Client: The target is phosphinothricin N-acetyltransferase from Limosilactobacillus.

Target sequence: MTIKFELATNKDLPKIVEIYNEAIPTHQSTADLEPITIDDRIDWFNSFDDTHPIWLIKANDETVGWVALEQMYGRAAYQKSAEIAIYLSPNGQGKGIGPQAIQFLKDQAKELGLKAIAAYVLSQNLPSRKMFERSGFAEWGHLPKVCIFDDIERDIYIYGYHPND

Starting minibinder: SFSREESIEIMLNLAQQLVNEFEDMAEFYIEIMEELIEESDEELQEELREILEEAIEEFEKALEERQ

Backbone model:
């Protein structure tokens, strides 16, 4: 199986939204509770650029996910920082793509001159928490009980990494 | 830190992911499931271990059938 990371274009936004919406009912990856529309994400997609890109994950030429280095908080002082996003469709899961995606983002952050990258992970998503720990990320923060899913309170862990330190 | 119901839900989700894995990621999921068992109250550990053992059996069957 050949895994490739390819820069996304505007034509890819519907697939990106589709994969994102598949994650919403799992309550594992996103704090959005309802499906989003393509229109909801036009401005978000257009915010990516040469320093904060978004890529498709291709497995044997099929789009099975996407990864991004998102602008963090949208403030100028964070311009050398990024928030990690990794989303896999169901048919991209169970194939060892997660660790490869994290390594790809670490390598890209270094090449792009980013100084800090951070992932926000829901407390019950134990696979993601373990993957970031094994990938050299450190726990930079713990936000207790900041999310609610069906009356269940969940924490956010912040895993951080400095590409050039 | 997880309630009984949360631990069972998380464990069942991990079991489903393990059953769908190729061999090289199976140990990763098993280690996570074992850590959740160890962190759980003694009364809950037996129930969670039964889930783990059943998941391993189902994973081994699924791996053989993928030929």
């Amino acid at each position: 199986m050949t895994i490739k990371f390819e820069l996304a274009t505007n034509k890819d936004l519907p697939k990106i939204v589709e994969i994102y919406n598949e994650a919403i009912p799992t309550h594992q990856s996103t704090a959005d509770l309802e499906p989003i529309t393509i229109d909801d994400r036009i401005d978000w997609f257009n915010s990516f650029d040469d320093t904060h890109p978004i890529w498709l994950i291709k497995a044997n030429d099929e789009t099975v996910g996407w990864v991004a280095l998102e602008q963090m908080y949208g403030r100028a002082a964070y311009q050398k920082s990024a928030e990690i996003a990794i989303y896999l469709s169901p048919n991209g899961q169970g194939k060892g793509i997660g660790p490869q995606a994290i390594q790809f983002l670490k390598d890209q952050a270094k090449e792009l001159g980013l100084k800090a990258i951070a992932a926000y992970v829901l407390s019950q998503n134990l696979p993601s928490r373990k993957m970031f720990e094994r990938s050299g990320f450190a726990e930079w923060g713990h936000l207790p009980k900041v999310c609610i899913f069906d009356d269940i309170e969940r924490d956010i862990y912040i895993y951080g990494y400095h590409p050039n330190d | 830190s997880f309630s009984r119901e949360e631990s069972i839900e998380i464990m069942l989700n991990l079991a489903q992911q393990l059953v769908n894995e190729f061999e090289d990621m199976a140990e990763f999921y098993i280690e996570i499931m074992e850590e959740l068992i160890e962190e759980s109250d003694e009364e809950l550990q037996e129930e969670l271990r039964e889930i783990l053992e059943e998941a391993i059996e189902e994973f081994e069957k699924a791996l053989e059938e993928r030929q």

Consultant: All structures and outcomes here come from computed predictions, not measurements.

Client: In the binder's second helix, E35 forms a salt bridge with target K130. Does E35G favour or disfavour binding?

Consultant: It disfavours predicted binding. G35 makes no lasting target contact. Losing the charge pair probably matters, and glycine may also loosen the helix. The starting design remains the current lead.

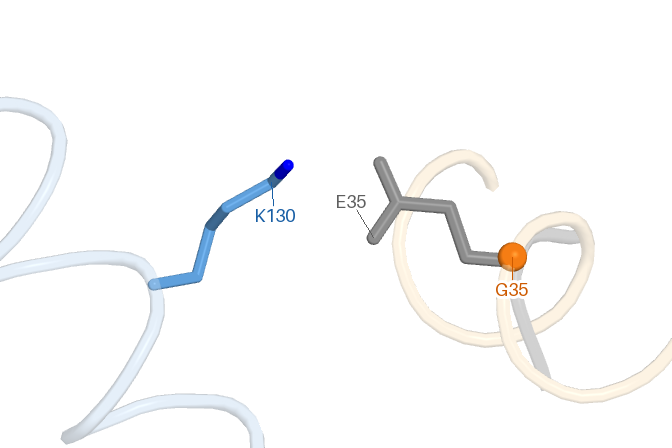
E35G beside target K130, with the old side chain gray, the new residue orange and target residues blue. Dashes in these pictures mark polar contacts in a single prediction; the discussion ignores those that don't recur across predictions.

Client: F28, in the same helix, rests against target P127, K130, M131 and R134. Is it true that F28W would impair recognition?

Consultant: True, predicted recognition is severely impaired. No reliable bound arrangement emerges, perhaps because the larger ring cannot fit where phenylalanine sits.

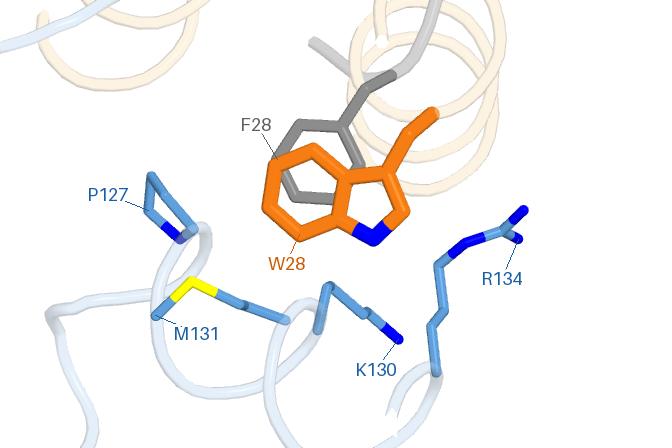
F28W with target P127, K130, M131 and R134.

Client: Binder loop residue F22 touches target K95 and shares a backbone hydrogen bond with target G94. With F22D, does the binder hold on any differently?

Consultant: Yes, it is predicted to hold on better, and this variant becomes the current lead. D22 only grazes G94, so the contacts don't explain the gain. A small acidic residue may suit the surroundings of positively charged K95.

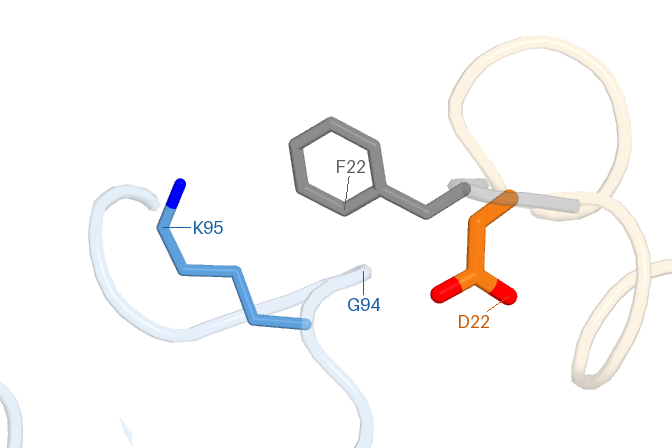
F22D with target G94 and K95.

Client: Back to binder F28, lying against the target helix from P127 to R134. Does F28D improve complementarity?

Consultant: No, modelled binding worsens greatly. D28 forms a salt bridge with target R134, which apparently cannot replace the ring's broad packing.

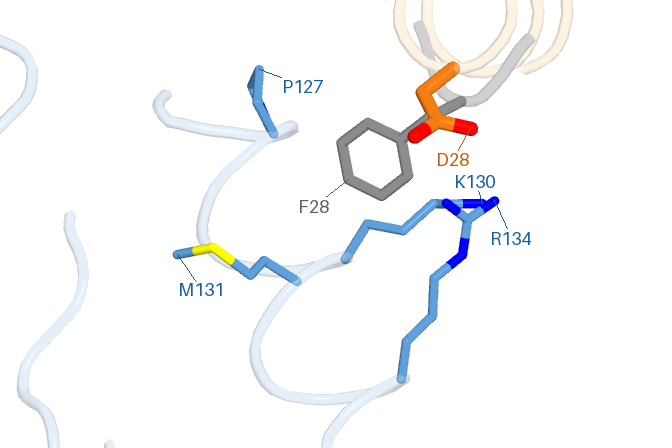
F28D with target P127, K130, M131 and R134.

Client: Binder loop residue F2 contacts target S123, Q124 and L126, while E31 in the second helix pairs with target R134. What's the likely effect of F2I with E31L?

Consultant: Likely a large loss in predicted binding, with no dependable placement on the target. An aromatic ring and a charge disappear together, and either could be responsible.

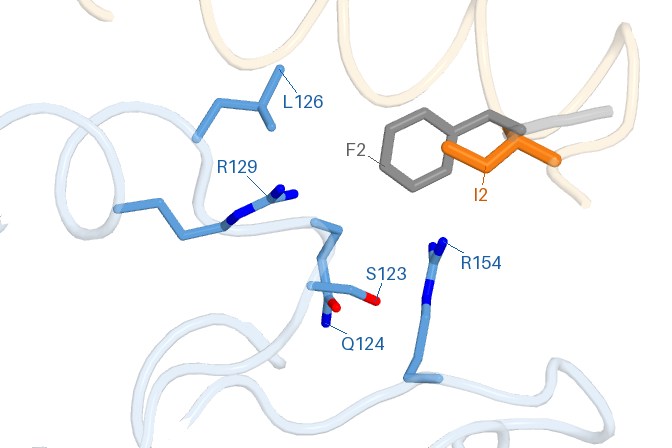
F2I laid onto the earlier design's pose, with target S123, Q124, L126, R129 and R154.

Client: N13 in the binder's first helix brushes target Q28, and E21 in its loop touches target G94. Would N13I with E21K help or hurt?

Consultant: Hurt, and badly, in the prediction. The bound arrangement is uncertain. Lysine might be repelled by target K95, but its effect can't be separated from that of N13I.

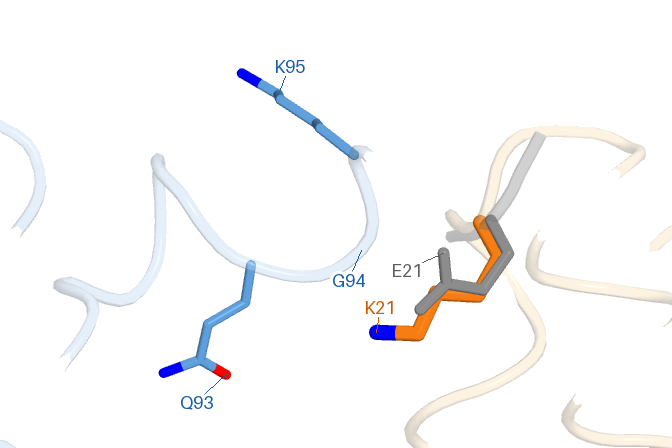
E21K with target Q93, G94 and K95.

Client: Binder E21 touches target G94, and Y29 in the second helix meets target P127. Does E21R with Y29F favour or disfavour binding?

Consultant: The pair disfavours predicted binding. R21 reaches target Q93 and G94, F29 keeps P127, and binder M25 shifts from target G96 to G94. The cost could come from positive charge near target K95 or from the missing tyrosine hydroxyl.

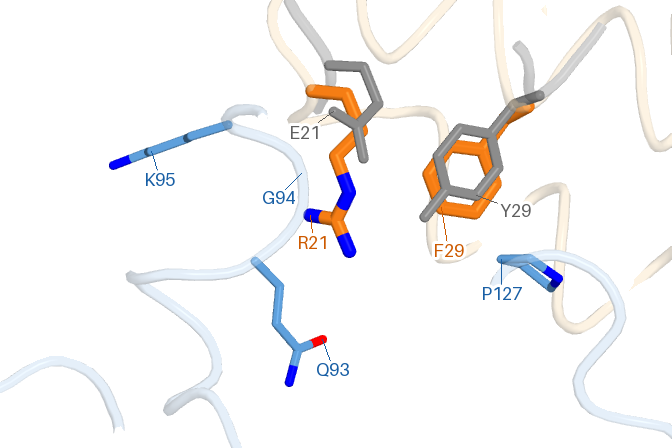
E21R and Y29F with target Q93, G94, K95 and P127.

Client: L14 in the binder's first helix also leans on target P127. Would L14F impair recognition?

Consultant: Yes, computed recognition falls sharply, and no convincing complex emerges. The ring may be too bulky for the space beside P127.

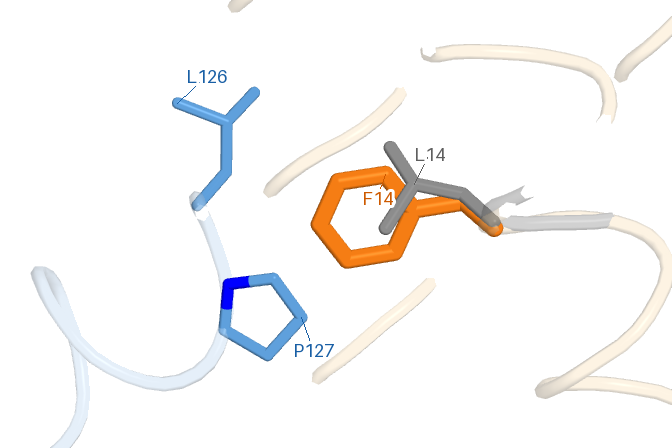
L14F laid onto the earlier design's pose, with target L126 and P127.

Client: Binder N13 skims target Q28, and I32 in the second helix sits against target L126, P127 and K130. Does swapping in N13T and I32V alter the hold?

Consultant: Yes, the predicted hold improves, and both changes join F22D in the current lead. T13 has no stable target contact, V32 keeps isoleucine's partners, and binder L36 now reaches target L126. Valine may let the helix settle closer, though neither change is tested alone.

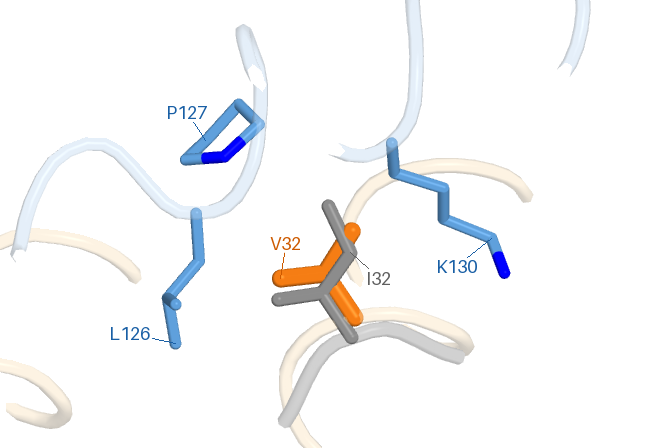
I32V with target L126, P127 and K130.

Client: Binder L14 meets target P127, and binder E35 pairs with target K130. Does L14I with E35G improve complementarity?

Consultant: No, predicted binding worsens. I14 still touches P127, while G35 loses the salt bridge. E35G is unfavourable alone, so it may account for the loss, leaving the effect of L14I unclear.

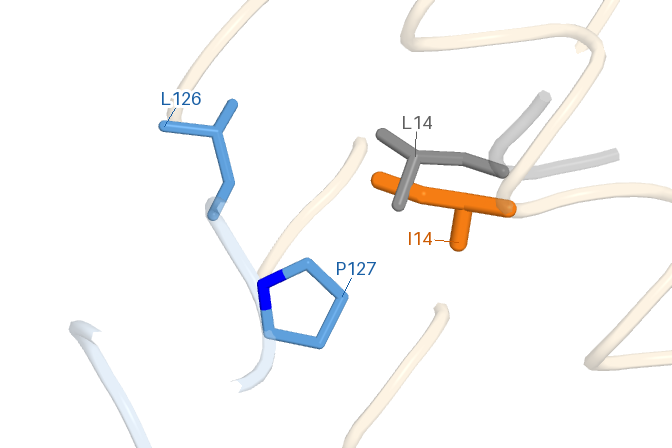
L14I with target L126 and P127.

Client: Binder V32 nestles against target L126, P127 and K130. What's the likely effect of V32L?

Consultant: Likely a steep loss in modelled binding, with no well-defined placement. Valine and isoleucine both branch next to the backbone, so leucine's more distant branch may fit poorly here.

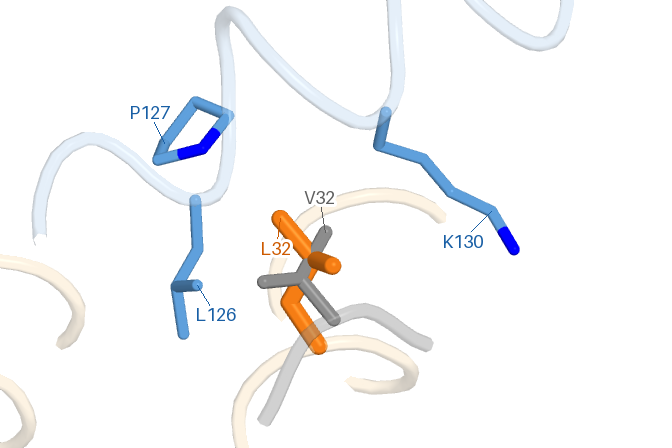
V32L with target L126, P127 and K130.

Client: V32 covers that same patch, and L36, a helical turn along the binder, touches target L126. Would V32I with L36E help or hurt?

Consultant: It is expected to hurt greatly, and the binder has no trustworthy placement. Earlier designs accommodate I32, so a charge beside hydrophobic L126 is the likelier cause, though it isn't isolated.

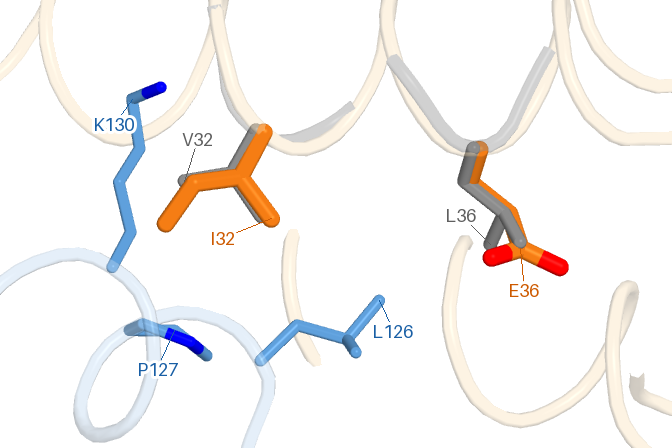
V32I and L36E laid onto the earlier design's pose, with target L126, P127 and K130.

Client: In the current lead, D22 lightly brushes target G94, K95 and G96. Is D22Y favourable for binding?

Consultant: It is predicted to be unfavourable, even though Y22 makes the backbone hydrogen bond to G94. Together with F22D, this suggests the position prefers a small acid to an aromatic ring.

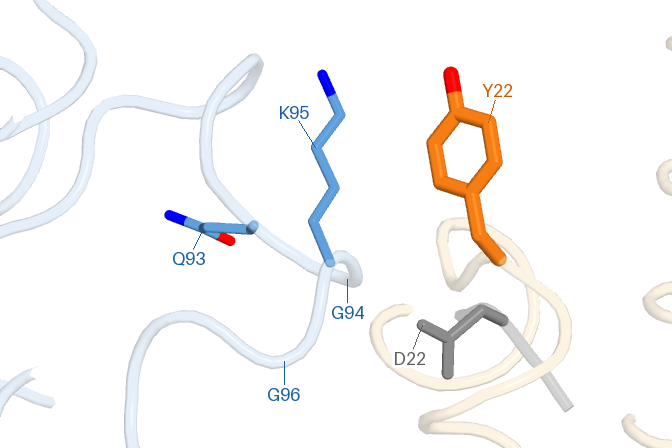
D22Y with target Q93, G94, K95 and G96.

Client: Binder E31 forms a salt bridge with target R134. Is it true that E31D would impair recognition?

Consultant: True, predicted recognition is impaired. D31 keeps the salt bridge, so the contacts alone don't explain the loss. The shorter side chain may reach R134 with poorer geometry.

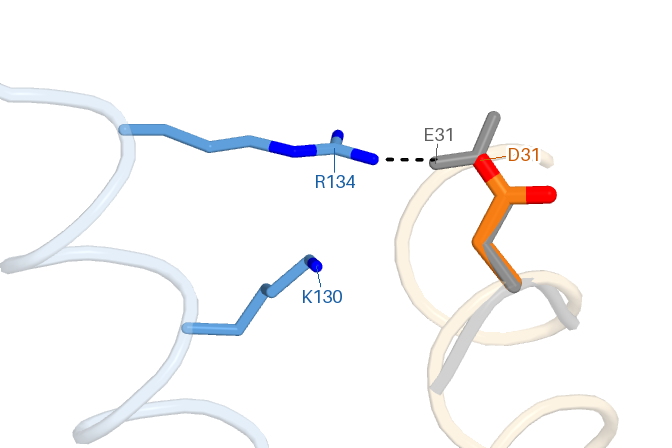
E31D with target K130 and R134.

Client: Binder D22 skims the target loop from G94 to G96, and binder E31 pairs with target R134. With D22H and E31Q, does the binder hold on any differently?

Consultant: Yes, its modelled hold weakens greatly. H22 makes the backbone hydrogen bond to target G94, while Q31 loses the salt bridge and rests on target K130. Removing either negative charge could contribute. The current lead keeps D22 and E31.

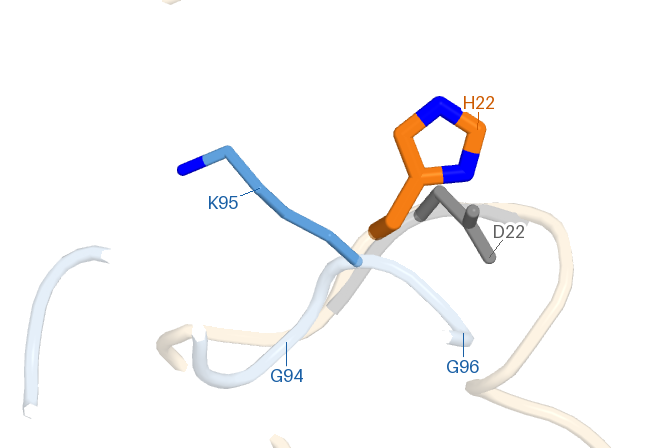
D22H with target G94, K95 and G96.

Client: In the current lead, loop residue E21 grazes target G94 and K95. Does E21A improve complementarity?

Consultant: Yes, predicted binding improves greatly, making this the current lead. A21 sits against target G94, binder D22 gains the backbone hydrogen bond to G94, and binder M25 adds contacts with G94 and K95. The small side chain probably lets the two loops draw closer.

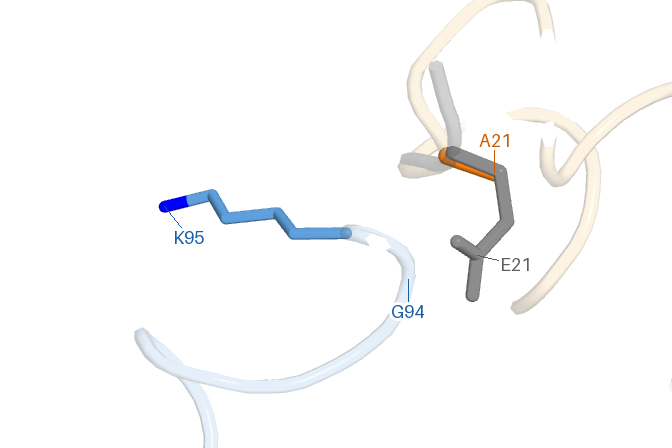
E21A with target G94 and K95.

Client: Which design is best overall?

Consultant: The one carrying N13T, E21A, F22D and I32V. It is predicted to bind far better than the start, with a confidently modelled interface.

Final sequence: SFSREESIEIMLTLAQQLVNADEDMAEFYIEVMEELIEESDEELQEELREILEEAIEEFEKALEERQ

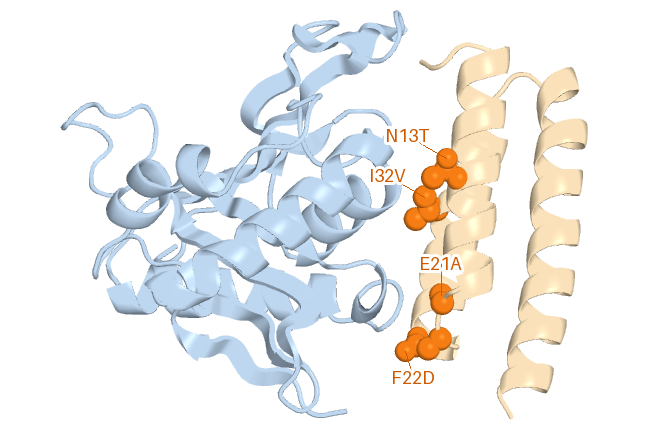
The final complex, with the target pale blue, the binder pale orange and side chains that differ from the start as orange spheres.

Client: What does this target want from a binder?

Consultant: The predictions favour closely fitted hydrophobic packing around target L126 and P127, supplied by binder F2, I10, L14, F28, Y29, V32 and L36. Binder glutamates border it: E6 and E9 pair with target R154, E31 with R134, and E35 with K130. Against the target loop from G94 to G96, the predictions favour small A21 and acidic D22 on the binder, supported by M25.

They disfavour aromatic rings at binder positions 14 and 22, tryptophan or aspartate at 28, a shorter acid at 31, leucine at 32 and glycine at 35. Positive charge at 21 and negative charge at 36 also look best avoided, although that evidence comes only from paired changes.